User: A glutamate on a target helix hydrogen-bonds to the backbone of my nanobody's CDR2 loop. What does the surface around it favor? The target is a DUF5340 domain-containing protein from Cyanophyceae.

Target: MEPIPLPSPIHYELILQLLEKQTMTSVGNNQDLRNQVNQLIITLRKAASQQKRLEEACQVSSIVIDHRWSINHLPDKVDCS

Starting nanobody: QVQLVESGGGSVQAGGSLRLSCAASGNNFSPLRMGWFRQGPGKEREGVASILSLLGFTYYTDSVKGRFTISQDNAKNTIYLQMNSLKPEDTAMYFCAGRFLLKYSDGSLRVGEYWGRGTQVTVSS

Predicted structure:
């Protein structure tokens, strides 16, 4: 079976850091917007956790994962993370 | 620019423990992921463990699961590797590495990868 491409976990980290450190600050005291941003953060954390579980299931089945930074795949990169 | 400095390497008998530390320093950076790699005699460098800064998810190579624990102190931009039940096969130069979000003076943001110089871990029978 060829390696299964998945997004690098760093992409989840980047989006979450933006939401928590910048977006939440910018919405200030608007409670409705804060609640919506918080729901987005929760949803994204759940998605990141689901990818981690998928990766663990692949490892149990000896399926190789290819973590990709971009859609333009460069085959000579070594997966160091 | 980011500098990574490892410490805590040394010699220990099999079954022993060591704790490695790696501190990141520099200006206008945020850690995204930091981790440990190792290179044993006559072997290629391999990933050992890594941790995501905000999410806190940890990743381990199979040969160290249950024996090594990666952790972080985000206030100090420092990660640690607690290495228990050490085996002679764990003998290697251990390198800290990570990917960082860098903010430049022109306002641009980039992801950079940085490596430490390494610290030697030697496990004798």

Advisor: Every structure and binding effect here is computed, not measured. Numbering is sequential along each chain rather than by an antibody scheme. That glutamate is target Glu13, and all substitutions are in the binder.

User: Binder Tyr59, in CDR2, rests against target Pro9 and Lys52. Is Y59K a predicted improvement or a regression?

Advisor: A regression. The mutant has no reliable pose, so contacts cannot explain why.

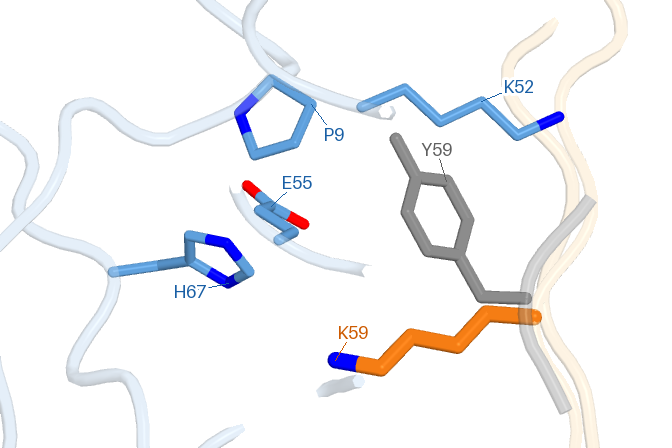
Y59K near target Pro9, Lys52, Glu55 and His67, with the old side chain gray, the new one orange and target residues blue. Each close-up shows one of several predicted models, with close polar atoms joined by dashes; the description keeps to bonds found in a majority of the models.

User: True or false: Y59L, at the same spot, weakens predicted binding.

Advisor: True. Leu59 makes no lasting contact, and binder Thr58 loses its backbone hydrogen bond to target Lys52. Leucine probably lacks the ring's reach.

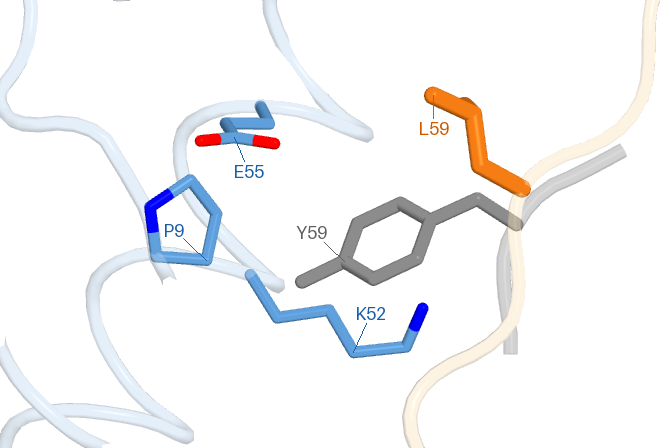
Y59L near target Pro9, Lys52 and Glu55.

User: Binder Leu55 touches target Leu16 and Ala48, and its backbone bonds to Glu13. Does L55Y improve modelled binding?

Advisor: No, it is a large regression, with no dependable pose. Tyrosine may be too bulky here, though no contacts confirm that.

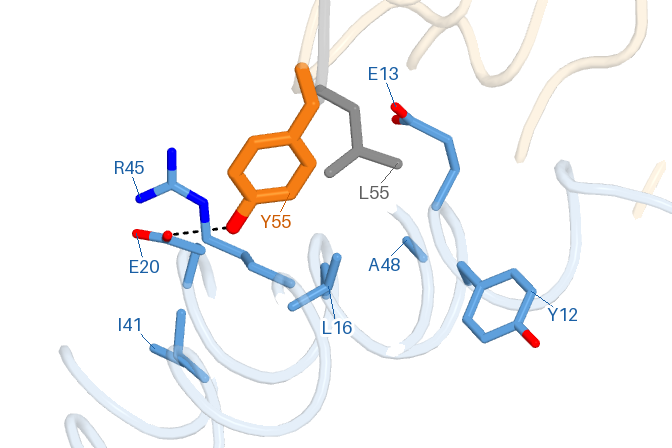
L55Y near target Glu13, Leu16 and Ala48.

User: Back at the tyrosine beside target Pro9 and Lys52, would you expect Y59E to help engagement?

Advisor: No, it should hinder it. Glu59 lies close to target Glu55, and the negative charges probably repel.

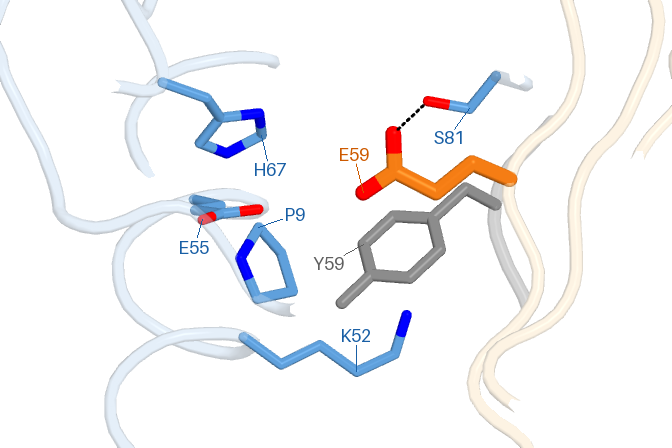
Y59E near target Pro9, Lys52 and Glu55.

User: Binder Leu52, in CDR2, touches target Pro9. Does L52F reduce predicted affinity?

Advisor: No, it raises it, and this mutant becomes the current lead. Phe52 spans target Pro9, Ile10 and Glu13, while binder Tyr59 gains packing and a hydrogen bond with target Glu55. That broader coverage apparently outweighs packing lost by binder Arg33, Leu55 and Phe57.

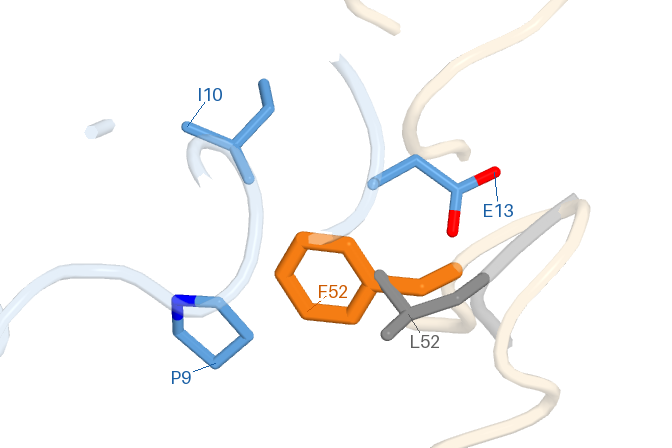
L52F near target Pro9, Ile10 and Glu13.

User: Binder Leu32, in CDR1, sits against target Ile10, Glu13 and Leu14. Is L32I a poorer binder than the current lead?

Advisor: Yes, it is predicted to be poorer. Ile32 keeps Ile10 and Leu14 but misses Glu13, and binder Arg99 leaves target Ile10. Branching nearer the backbone seems to fit less well.

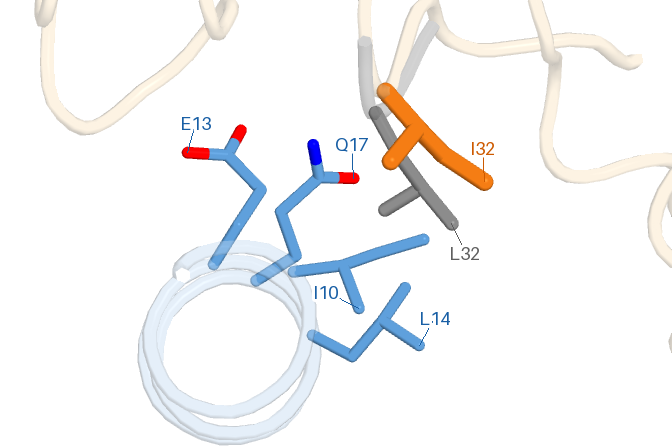
L32I near target Ile10, Glu13 and Leu14.

User: Is L32H, replacing that same leucine, an improvement or a regression?

Advisor: A large predicted regression. His32 touches target Leu14 and Gln17, giving up Ile10 and Glu13. Binder Leu55 also loses target Leu16, and binder Arg99 loses Ile10. A polar ring likely suits this greasy patch poorly.

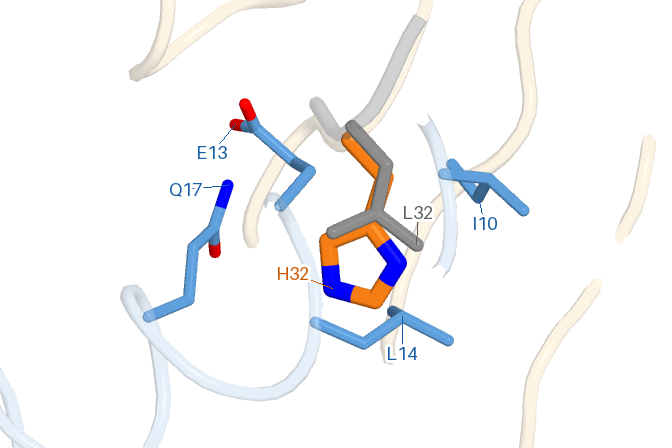
L32H near target Ile10, Leu14 and Gln17.

User: Binder Phe52 covers target Pro9, Ile10 and Glu13. True or false: F52W weakens modelled binding.

Advisor: True. Trp52 keeps those partners, but its neighbors rearrange. Binder Leu54 and Leu55 gain contacts, while Leu32, Leu54 and Tyr59 lose target Glu13, Glu20 and Pro9, respectively. The larger ring may crowd them.

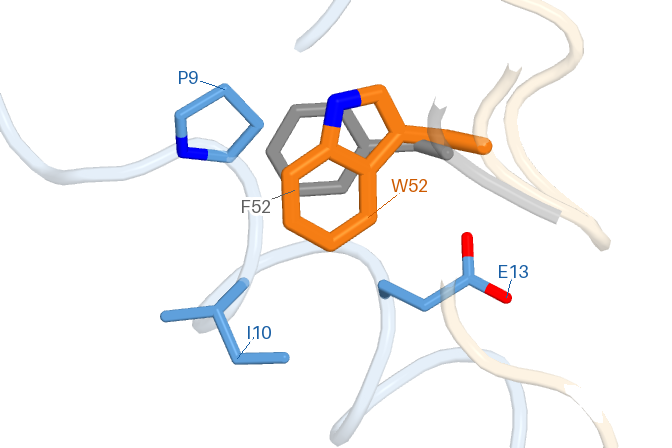
F52W near target Pro9, Ile10 and Glu13.

User: Binder Pro31, in CDR1, makes a backbone hydrogen bond to target Gln17. Does P31R represent an improvement?

Advisor: No, predicted binding is neither better nor worse, and proline stays. Arg31 keeps the bond, which presumably depends little on the side chain.

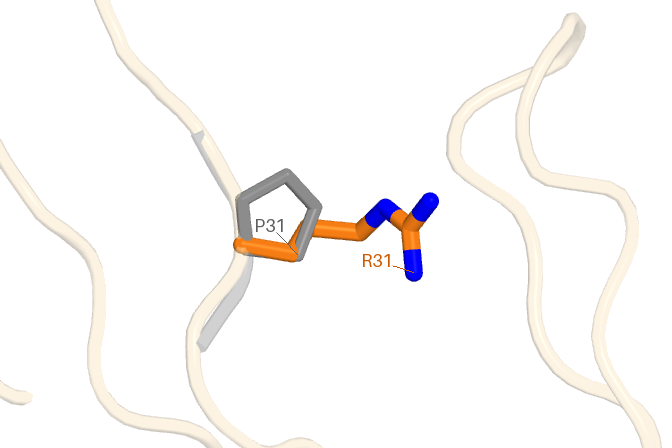
P31R, with no target residue close enough to draw.

User: Would you expect F52L, R99L and Y104L together to help? Phe52 covers target Pro9, Ile10 and Glu13. In CDR3, Arg99 touches target Ile10 and Trp69, while Tyr104 has no steady partner.

Advisor: No, predicted engagement seems unaffected, so the current lead stands. The pose shifts: Leu52 misses Ile10, Leu99 meets target Ile10 and Asn72, and Leu104 stays unengaged. Binder Tyr59 loses target Glu55 and His67, while other contacts form. Gains and losses may cancel.

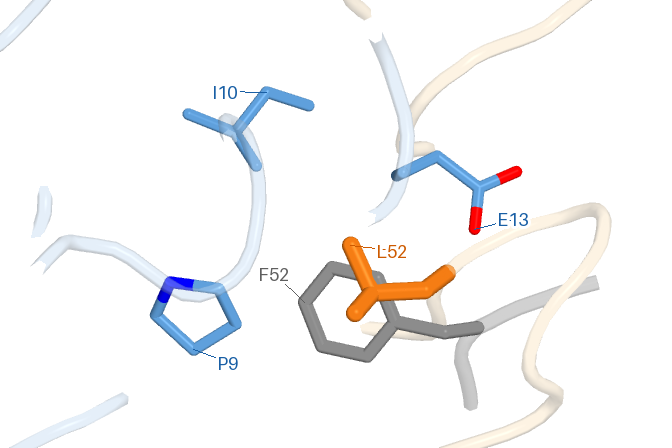
F52L near target Pro9, Ile10 and Glu13.

User: Binder Ser30 hydrogen-bonds to target Lys21, and binder Ser53 grazes target Glu13 and Gln17. Tyr59 touches target Pro9 and His67 and bonds to Glu55. Do S30A, S53R and Y59F together reduce affinity?

Advisor: Yes, predicted affinity falls sharply, and no trustworthy pose emerges. Removing hydrogen-bonding hydroxyls or adding a bulky arginine could hurt, but the effects cannot be separated.

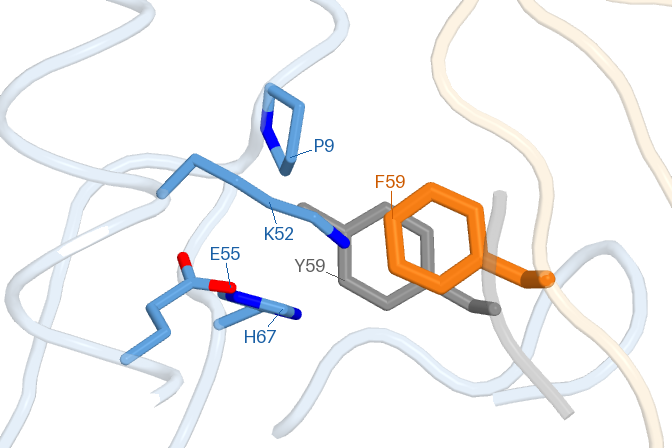
Y59F near target Pro9, Glu55 and His67.

User: Is a mutant with L32N, S53H and L54Y a poorer binder? Leu32 touches target Ile10, Glu13 and Leu14, and Ser53 grazes that helix. Binder Leu54 lies along target Leu16, Gln17 and Glu20, its backbone bonded to Glu13.

Advisor: Yes, it is computed to be poorer. Tyr54 adds contacts, including a hydrogen bond to Glu20, but Asn32 keeps only Ile10 and His53 merely brushes Glu13. Binder Pro31, Tyr59 and Arg99 also lose contacts. Lost nonpolar packing may dominate, though no single substitution can be blamed.

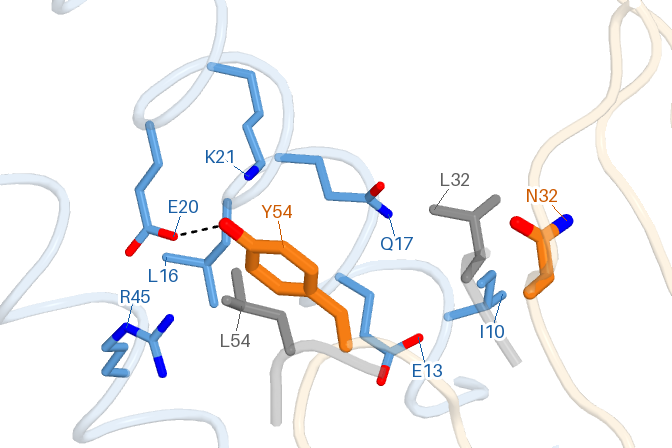
L54Y and L32N near target Ile10, Glu13, Gln17 and Glu20.

User: Binder Phe57, in CDR2, leans on target Ala48 and Lys52. Is F57V an improvement or a regression?

Advisor: A large predicted regression. Val57 retains only Lys52. It is probably too short to cover this helix face, and a new backbone bond from binder Leu54 to target Arg45 does not compensate.

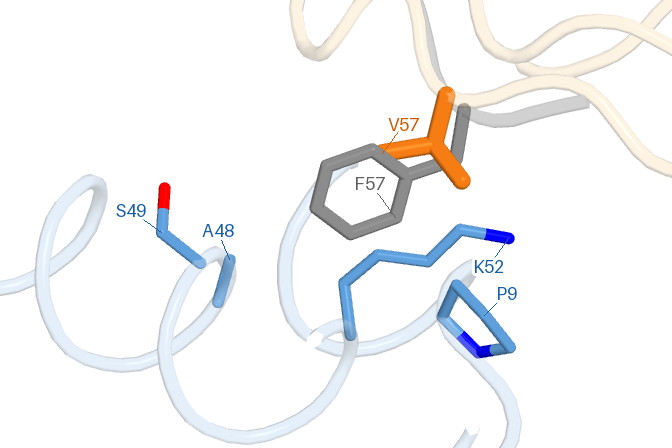
F57V near target Ala48 and Lys52.

User: True or false: S30K, replacing the CDR1 serine bonded to target Lys21, weakens predicted binding.

Advisor: True. Lys30 loses that bond and only skims target Gln17. A long, positive side chain is plausibly a poor partner for another lysine.

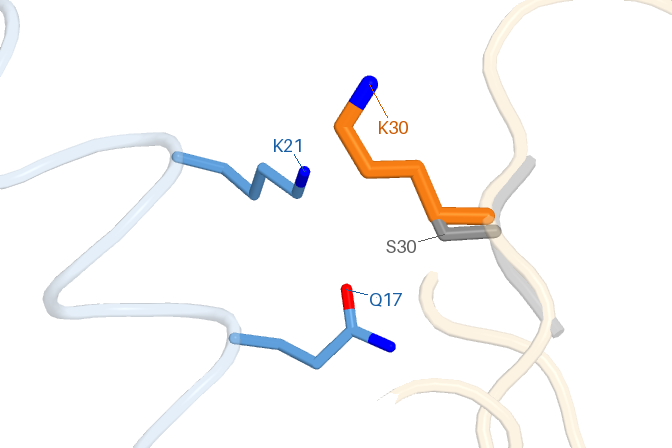
S30K near target Gln17 and Lys21.

User: Do S50T, L54R and V111I together improve binding? Binder Ser50 and Val111 lack steady contacts, while Leu54 lines target Leu16, Gln17 and Glu20.

Advisor: Yes, an improvement is predicted, and all three enter the current lead. Arg54 forms a salt bridge with target Glu20, packs along Glu13, Leu16 and Gln17, and makes backbone bonds to Glu13 and Arg45, despite the latter's like charge. Ile111, in CDR3, reaches target Trp69, while Thr50 stays unengaged. The salt bridge is a plausible cause, but its contribution is not isolated.

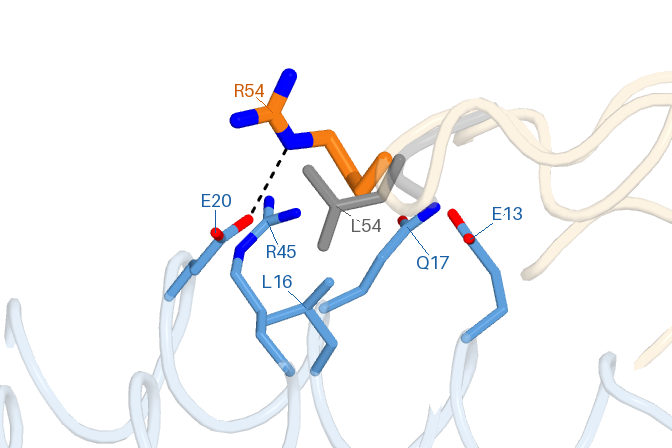
L54R near target Glu13, Glu20 and Arg45.

User: Tyr59 now touches target Pro9, Lys52, Glu55 and His67, with a hydrogen bond to Glu55. Would you expect Y59L to help in this setting?

Advisor: No, it should hinder engagement greatly. Leu59 only brushes His67, although binder Leu55 regains target Ala48. Leucine apparently replaces neither the ring's surface nor its hydroxyl.

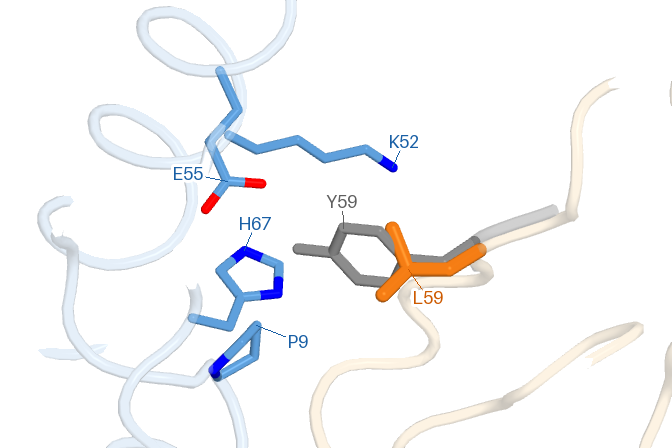
Y59L near target Pro9, Lys52, Glu55 and His67.

User: Binder Arg99 touches target Ile10. Does R99L alone reduce predicted affinity?

Advisor: No, it raises it, and joins the current lead. The pose shifts, with Leu99 against target Ile10 and Ile71. Binder Leu55 gains target Pro9, while binder Ile111 leaves target Trp69. A nonpolar side chain likely suits those isoleucines better than a charged one.

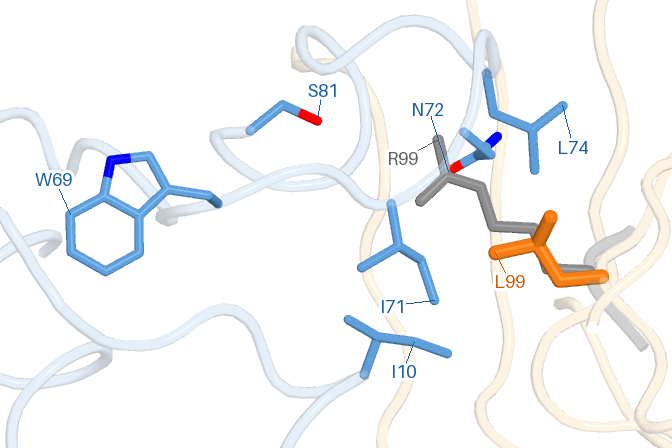
R99L near target Ile10, Trp69 and Ile71.

User: Phe52 still covers target Pro9, Ile10 and Glu13. Is F52M a poorer binder than the current lead?

Advisor: Yes, far poorer by prediction. Met52 misses Glu13, binder Leu55 and Tyr59 lose target Pro9, and binder Thr58 loses its bond to target Lys52. A flexible chain may not brace the loop as the phenyl ring does.

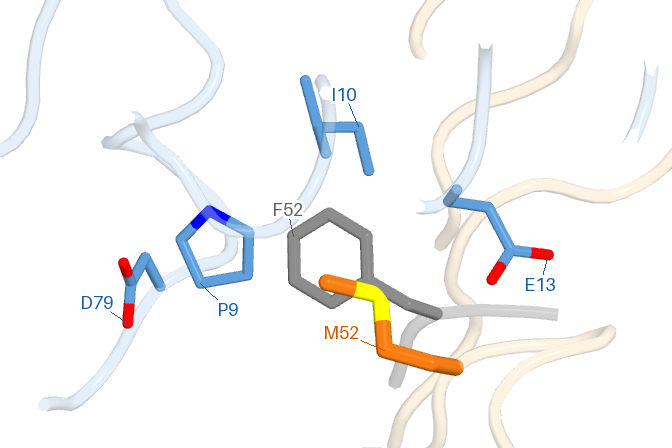
F52M near target Pro9, Ile10 and Glu13.

User: Which design is best overall?

Advisor: The one carrying S50T, L52F, L54R, R99L and V111I. It is predicted to bind far better than the start, with a confidently modelled interface.

Final nanobody: QVQLVESGGGSVQAGGSLRLSCAASGNNFSPLRMGWFRQGPGKEREGVATIFSRLGFTYYTDSVKGRFTISQDNAKNTIYLQMNSLKPEDTAMYFCAGLFLLKYSDGSLRIGEYWGRGTQVTVSS

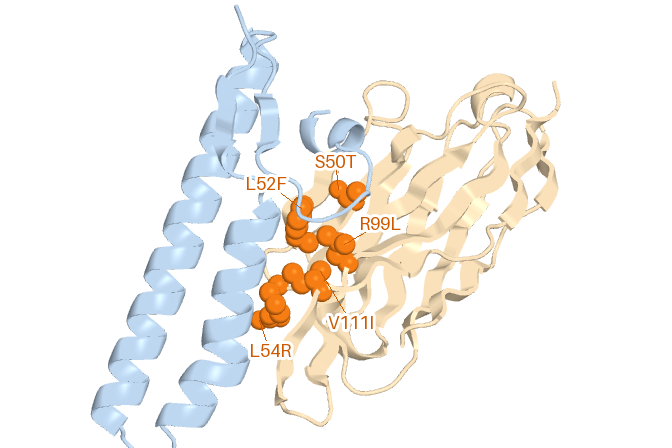
The final complex, with the target pale blue, the binder pale orange and substituted side chains as orange spheres.

User: What does this target want from a binder?

Advisor: The predictions favor a CDR2 backbone bonded to target Glu13, surrounded by closely fitted nonpolar side chains. Over target Pro9 and Ile10, binder position 52 does best with phenylalanine, ahead of leucine, methionine or tryptophan. Binder Phe57 covers target Ala48 and Lys52, and binder Tyr59 supplies both a ring for packing and a hydroxyl for target Glu55.

Leucine is favored at binder positions 32, 55 and 99, facing target Leu14, Leu16 and Ile71, respectively, among other partners. Among polar contacts, binder Ser30 pairs with target Lys21, and binder Arg54 with target Glu20, though that arginine's support comes only from a combined mutant.

The predictions argue against charged or aliphatic replacements for Tyr59, valine at 57, tyrosine at 55, isoleucine or polar residues at 32, and lysine at 30. Being nonpolar seems insufficient on this surface: size and shape must fit too.